Interviewer: What surface does this nanobody cover on its target, the archaeal divalent-cation tolerance protein CutA?

Target: MKPLLIYITASTKQEAEQISEILIKKKLASCVNILPEIQSHYIWNGKLQKEKEVLMLVKTFDAKYKQVESTIKKIHSYETPCIVAIPIIKGNEAYLRWSKQCM

Starting nanobody: QVQLQESGGGLVQAGESLRLSCAASGGISRIHLMGWFRQAPGKEREFVASIIVKTGSTYAMDFVKGRFTISRDNSKNTLYLQMNSLKPEDTAVYYCAAYVRVGGNPNHGAKEYWGQGTQVTVSS

Predicted complex (target, then binder):
């Protein structure tokens, strides 16, 4: 099984905490880091937008990805949430072993 | 605009029950998720329980599981929190929240609405 870091943005800290607790309790993630404020710059309807969001970094494994995505899509406040996976190509073996044991 | 009005708070003794209500109006067809939060003096607002409007699926934090039950009356657009076996540590202002999906924007796809809060005080 390959370790993943899933990059997810959310509208509020409370939403991120709710998603995080659900993922941890379902054993779909070993750890979720929450960065409570980021700025997102993007074009929407032809205009530059600058919005505050919350960033979630989800530590998990490739075998869990589909369940993580489907779980988040059911509870996320956005219709089209940013959910993207980043492969962890190397890591501290003791940390990754601990992470796998949480799932 | 979604408007939320809580009611049902008050002063009770430990072990008693209260039922909080949150009436929703204005644009309610777009509400995806509703929930209860609470804020004790000097503490951050904390999540208590939520319900997904379309499916009726509920989620509640472990510290209230078995004691509090979230529910919703679809015909009245009213969210409830039945609070049983109340403890002094449940003393807080309880807030109703609603989350509305505002289209497909992946960076600003939700708007949250809050009620004014209702005080629950549990004496020992």
């Amino acid at each position: 099984m390959k370790p993943l870091l899933i990059y997810i943005t959310a509208s509020t800290k409370q939403e991120a905490e709710q998603i995080s607790e659900i993922l941890i309790k379902k054993k779909l993630a070993s750890c979720v880091n929450i960065l409570p404020e980021i700025q997102s710059h993007y074009i929407w309807n032809g205009k530059l937008q600058k919005e505050k969001e919350v960033l979630m970094l989800v530590k998990t494994f490739d075998a869990k990805y589909k369940q993580v995505e489907s779980t988040i899509k059911k509870i996320h406040s956005y219709e089209t949430p940013c959910i993207v996976a980043i492969p962890i190509i190397k890591g501290n073996e003791a940390y990754l072993r601990w992470s796998k044991q949480c799932m | 605009q979604v408007q939320l009005q809580e009611s049902g708070g008050g002063l009770v003794q430990a072990g008693e029950s209260l039922r909080l209500s949150c009436a929703a109006s204005g644009g309610i067809s777009r509400i995806h998720l509703m929930g209860w939060f609470r804020q004790a003096p000097g503490k951050e607002r904390e999540f208590v329980a939520s319900i997904i409007v379309k499916t009726g699926s509920t989620y509640a934090m472990d510290f209230v599981k078995g004691r509090f039950t979230i529910s919703r009356d679809n015909s009245k657009n009213t969210l409830y929190l039945q609070m049983n076996s109340l403890k002094p540590e449940d003393t807080a202002v309880y807030y109703c929240a609603a989350y509305v999906r505002v289209g497909g924007n992946p960076n600003h796809g939700a708007k949250e609405y809050w009620g004014q809060g209702t005080q629950v005080t549990v004496s020992s």

Designer: It covers helices around target Gln18 and Ile75, the loop from His76 to Thr80, and strands bearing Tyr42 and Trp44. Numbering is sequential along each chain, not an antibody scheme. All structures and outcomes here are computed, not measured.

Interviewer: Take N105L, N107P and E112L. In CDR3, Asn105 hydrogen-bonds to target Tyr42 and touches Trp44, Asn107 meets Tyr42, and Glu112 grazes Thr12. Briefly, what happens to binding?

Designer: It is predicted to suffer. The variant has no reliable placement, though leucine certainly cannot make Asn105's side-chain hydrogen bond.

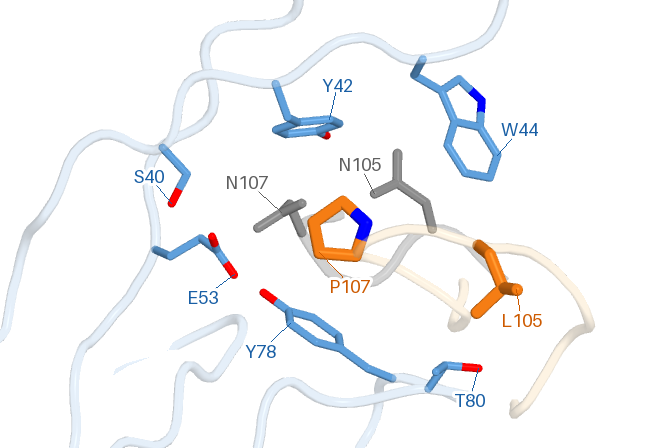
N107P and N105L near target Tyr42 and Trp44, with old side chains gray, new ones orange and target residues blue. Dashes in these pictures mark polar contacts in a single prediction; the text goes by what most predictions agree on, which may be fewer bonds.

Interviewer: Would you expect L33F, N105Y and N107P to destabilise the complex? CDR1's Leu33 brushes target Gln18 and Ile75, and both asparagines contact Tyr42.

Designer: Yes, it is likely destabilised. The pose is uncertain, so crowding by the new rings is only a guess.

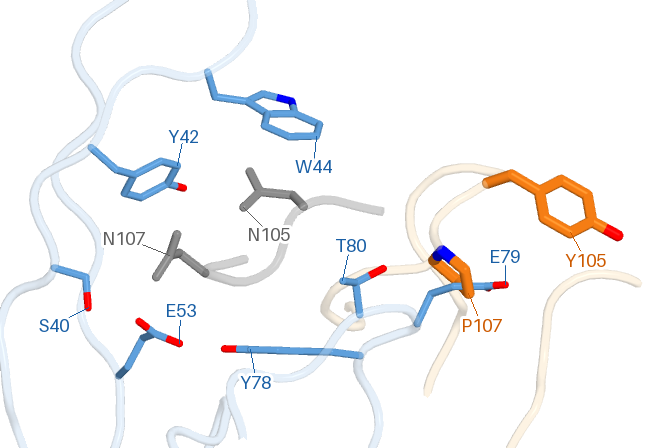
N107P and N105Y overlaid on the earlier pose, near target Tyr42 and Trp44.

Interviewer: Which way does affinity move with Y59A and G109F? CDR2's Tyr59 rests on target Ile22, while CDR3's Gly109 skims Ser77 and Tyr78.

Designer: Downward, in the prediction, without a dependable pose. Losing one ring or accommodating the other could be responsible.

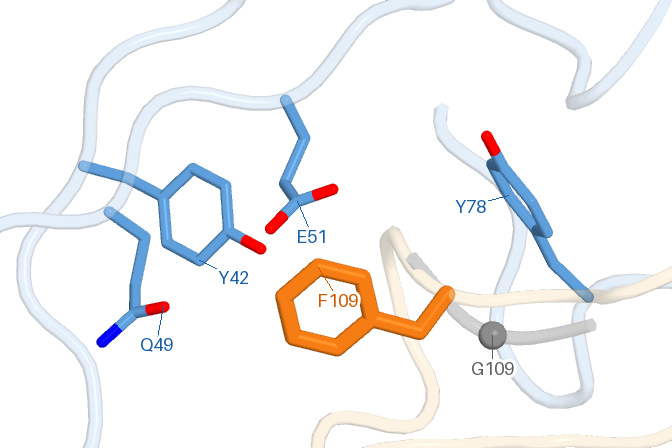
G109F near target Tyr42, Glu51 and Tyr78.

Interviewer: Consider I52D, R101Y and N107L. CDR2's Ile52 touches target Lys74, and Asn107 touches Tyr42. CDR3's Arg101 bonds to the target's His76 backbone and lies against Tyr78 and Glu79. How is the favourability of binding affected?

Designer: It is predicted to drop. The geometry is unresolved, but tyrosine may be a poor substitute for arginine's flexible hydrogen-bond donor.

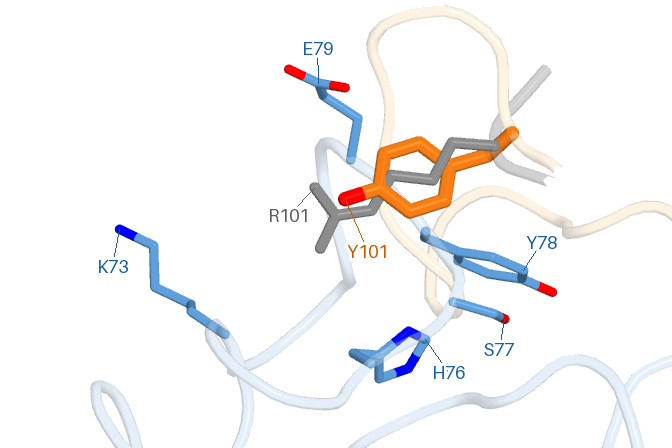
R101Y overlaid on the earlier pose, near target His76, Tyr78 and Glu79.

Interviewer: And binding with H32Q, Y59R and H108L? CDR1's His32 grazes target Lys74 through Ser77, Tyr59 meets Ile22, and CDR3's His108 meets Glu51.

Designer: The prediction is weaker binding, with no trustworthy contacts to explain it. The starting design remains the current lead.

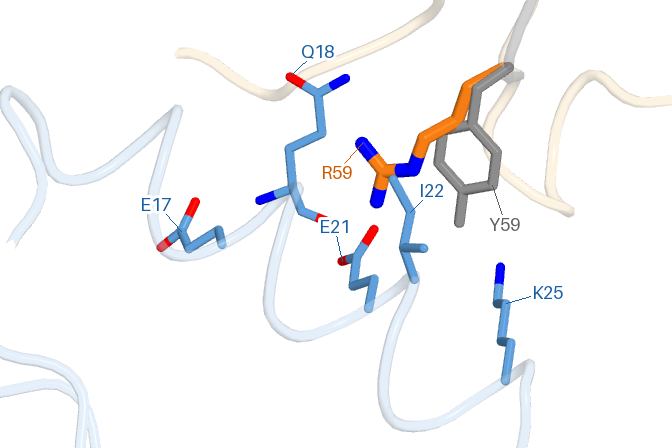
Y59R overlaid on the earlier pose, near target Gln18, Glu21 and Ile22.

Interviewer: Would L33R and S57D destabilise the complex? Leu33 only brushes target Gln18 and Ile75, and CDR2's Ser57 has no stable partner.

Designer: No, it is likely stabilised, and this becomes the current lead. Arg33 bonds to the backbone of target Lys73, Lys74 and His76, where a helix ends, while Asp57 stays unengaged. Exposed carbonyls there plausibly suit arginine, though the mutations aren't separated. The pose shifts, bringing binder His32 against target Ser77 through Glu79 and breaking binder Glu44's salt bridge to Lys13.

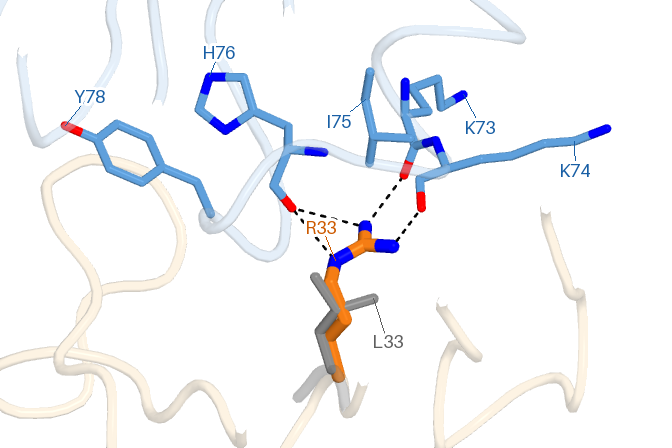
L33R near target Lys73 through His76, with the old binder overlaid on the new pose.

Interviewer: Where does affinity go with T55I, N107P and A110S? CDR2's Thr55 has no lasting contact, Asn107 now bonds to the target's Thr80 backbone, and CDR3's Ala110 sits against Ser77 and Tyr78.

Designer: Sharply downward, as modelled, with no credible pose. Every variant so far containing Pro107 has lost ground. Its rigid backbone may not suit this loop, but it never appears alone.

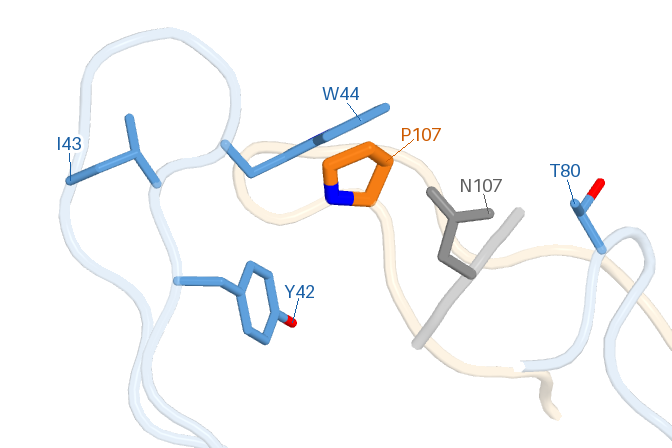
N107P overlaid on the earlier pose, near target Tyr42, Trp44 and Thr80.

Interviewer: How do H32M, R33K and N107V affect the favourability of binding? His32, Arg33 and Asn107 all bond to target backbone, at Ser77, the helix end and Thr80 respectively.

Designer: It is predicted to rise, and all three carry forward. Met32 touches target Ser77, and Val107 touches Thr80. Lys33 forms a salt bridge with target Glu15 and bonds to Gln18 and the Ile75 backbone. Linking the helices may help, but the credit is shared.

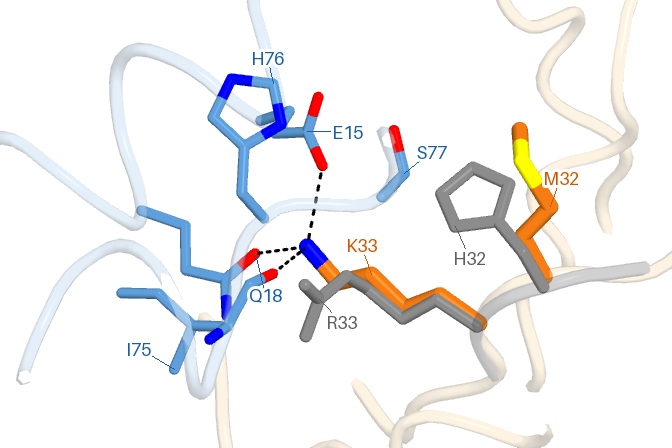
R33K and H32M near target Glu15, Gln18, Ile75 and Ser77, with the old binder overlaid on the new pose.

Interviewer: CDR3's Tyr99 lies against target Glu15 and Ser77. Briefly, Y99L and binding?

Designer: It is predicted to impair it. Leucine keeps the same partners, so the contacts don't explain the loss. Perhaps a broad ring covers this polar patch better.

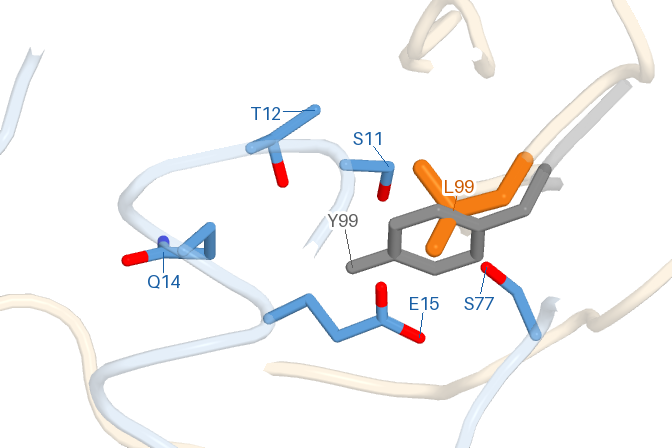
Y99L near target Thr12, Glu15 and Ser77.

Interviewer: Asp57 now just reaches target Lys74. Would D57E destabilise the complex?

Designer: Yes, probably. The longer glutamate leans on Lys74 without forming a salt bridge. It may cost flexibility for little return.

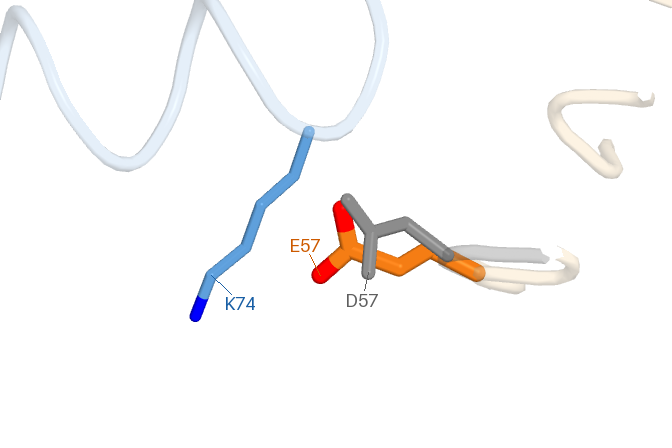
D57E beside target Lys74.

Interviewer: Which way does affinity move with K33Y? Lys33 pairs with target Glu15, bonds to Gln18 and the Ile75 backbone, and touches Ser77.

Designer: Far downward, in the model. Tyrosine keeps the backbone bond and contacts Glu15 and Gln18, but the salt bridge and Gln18 bond disappear. Binder Met61 also leaves target Glu21 and Ile22. In this setting, the ring apparently cannot compensate.

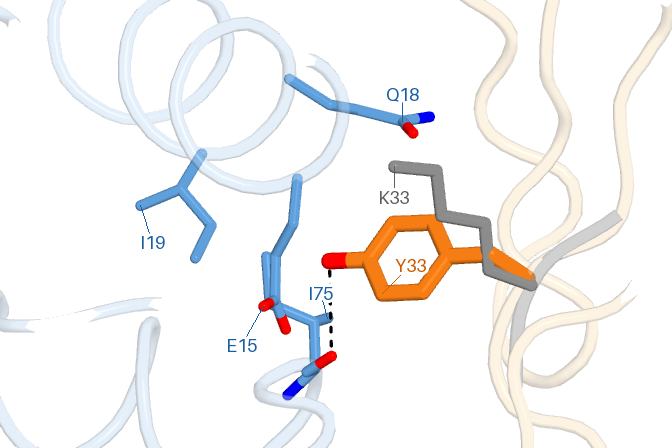
K33Y near target Glu15, Gln18 and Ile75, with the old binder overlaid on the new pose.

Interviewer: Now combine K33Y, T55I and A110S. Lys33 has those same partners, Thr55 has none, and Ala110 skims target Ser11, Thr12, Ser77 and Tyr78. How favourable is binding?

Designer: More favourable, by prediction, making this the current lead. The pose shifts. Tyr33 meets target Glu15 and Ser77 and bonds to the Ile75 backbone. Ile55 covers target Lys74 and Ile75, while Ser110 bonds to Ser11 and Ser77. Since K33Y alone fares badly, its companions probably support a placement that accommodates the ring, though which matters more is unclear.

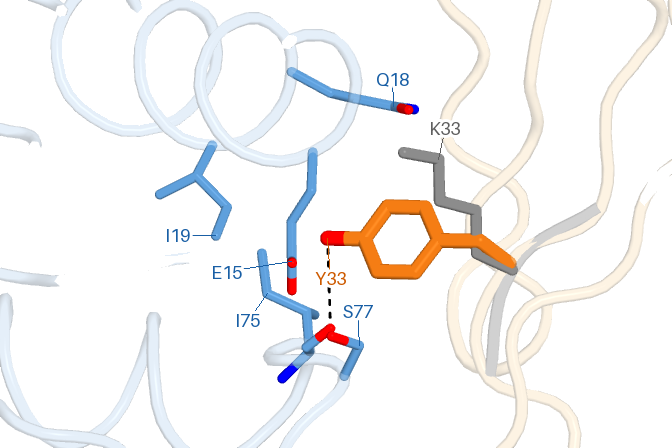
K33Y near target Glu15, Ile75 and Ser77, with the old binder overlaid on the new pose.

Interviewer: Val107 now touches target Tyr42, and its backbone bonds to Tyr78. What does V107G do to binding?

Designer: It is predicted to improve it, so glycine stays. Gly107 pairs backbone to backbone with target Thr80. Binder Gly104 gains a backbone bond to target Trp44, and binder His108 trades Glu51 for Tyr42 and a bond to Glu53. Glycine's flexibility probably lets CDR3 settle differently.

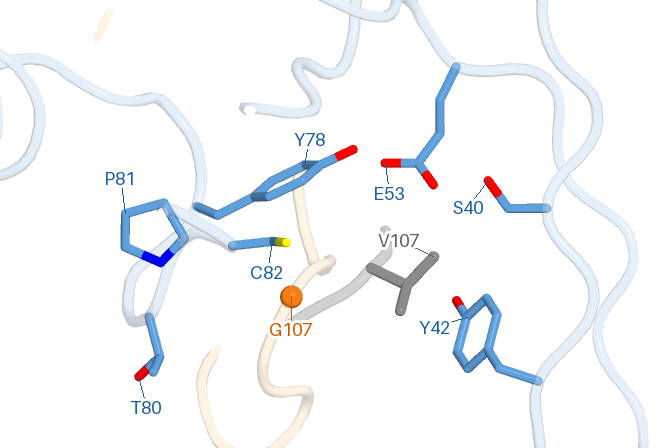
V107G near target Tyr42, Tyr78 and Thr80.

Interviewer: Would G107N and H108P destabilise the complex? Gly107 holds target Thr80, and His108 engages Tyr42 and Glu53.

Designer: Yes, likely by a lot. Asn107 turns to target Tyr42 and Pro108 to Tyr78. The bonds to Thr80, Glu53 and Trp44 vanish, suggesting that the pair undoes the loop's fit.

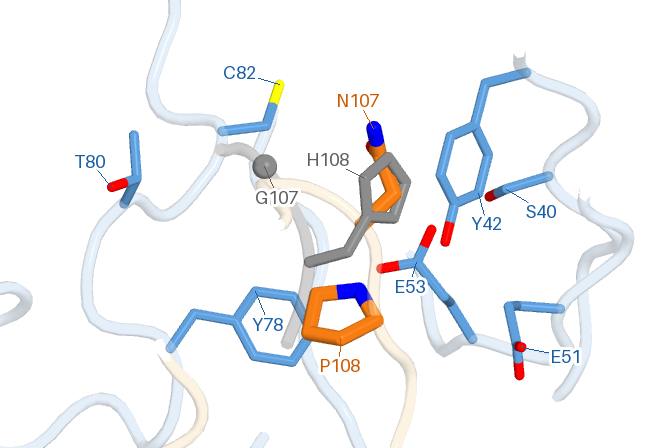
H108P and G107N near target Tyr42, Glu53, Tyr78 and Thr80.

Interviewer: Where does affinity go with I52L, Y59N and N105G? Ile52 contacts target Gln18 and Ile75. Tyr59 bonds to Glu17 and lies along Gln18 and Glu21, while Asn105 bonds to Tyr42 and touches Trp44.

Designer: Steeply downward, as computed, and no pose is convincing. Altering several established contacts together may be too much.

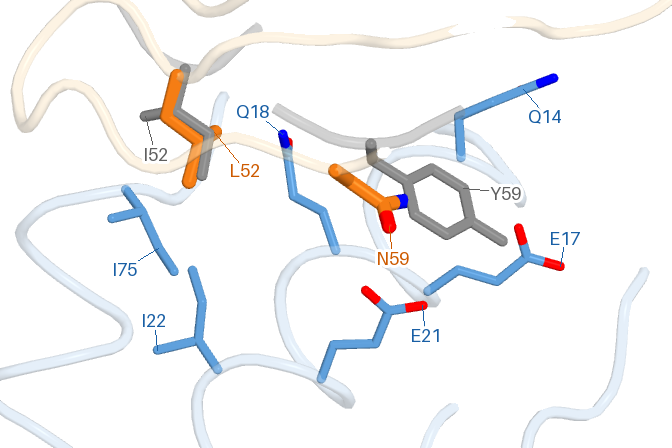
I52L and Y59N near target Glu17, Gln18, Glu21 and Ile75.

Interviewer: How do K54E, T58L and G109N affect the favourability of binding? In CDR2, Lys54 touches target Lys74 and Thr58 grazes Gln18, while CDR3's Gly109 skims Ser77 and Tyr78.

Designer: It is predicted to fall substantially. The new residues keep much the same partners, and Glu54 forms no salt bridge. Binder Arg101 loses its bond to the target's Tyr78 backbone, and binder Gly104 its bond to Trp44. Asn109 may disturb CDR3, but it isn't isolated.

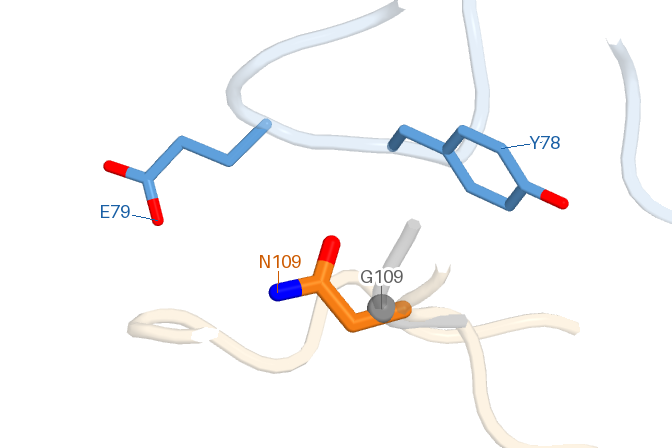
G109N near target Tyr78 and Glu79.

Interviewer: Which design comes out best overall?

Designer: The V107G variant, carrying H32M, L33Y, T55I, S57D, N107G and A110S relative to the start. Its predicted binding is far better, and its interface is confidently modelled.

Final nanobody: QVQLQESGGGLVQAGESLRLSCAASGGISRIMYMGWFRQAPGKEREFVASIIVKIGDTYAMDFVKGRFTISRDNSKNTLYLQMNSLKPEDTAVYYCAAYVRVGGNPGHGSKEYWGQGTQVTVSS

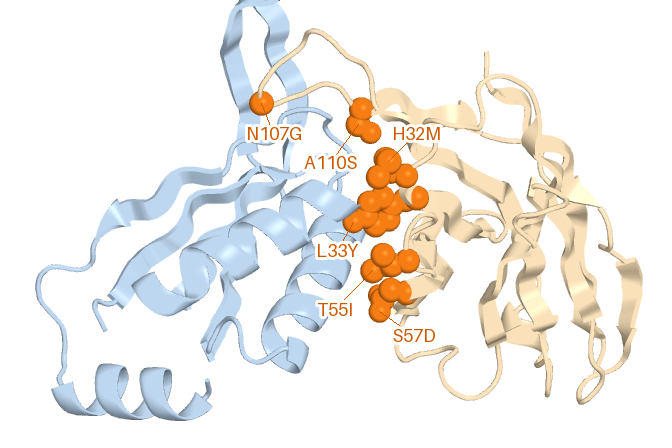
The whole final complex, target pale blue and binder pale orange, with side chains that differ from the start as orange spheres.

Interviewer: So what does this target want from a binder?

Designer: The predictions favor nonpolar cover for target Ile75, supplied by binder Met32, Ile52 and Ile55. They also favor hydrogen-bond donors for the backbone from target Lys73 to Tyr78, supplied by binder Tyr33 and Arg101. Along the other helix, binder Ser50 and Asp57 bond to target Gln18, Tyr59 bonds to Glu17, and Tyr99 covers Thr12.

In CDR3, they favor glycine at 107 against target Thr80, polar Asn105 and His108 facing Tyr42, Trp44 and Glu53, and small residues at 109 and 110.

They disfavor leucine at binder position 99, glutamate at 57, and tyrosine at 33 without Ile55 and Ser110 alongside. More tentatively, since these only appear in combinations, they argue against proline at 107 or 108, side chains at 109, and replacing Tyr59 or Asn105.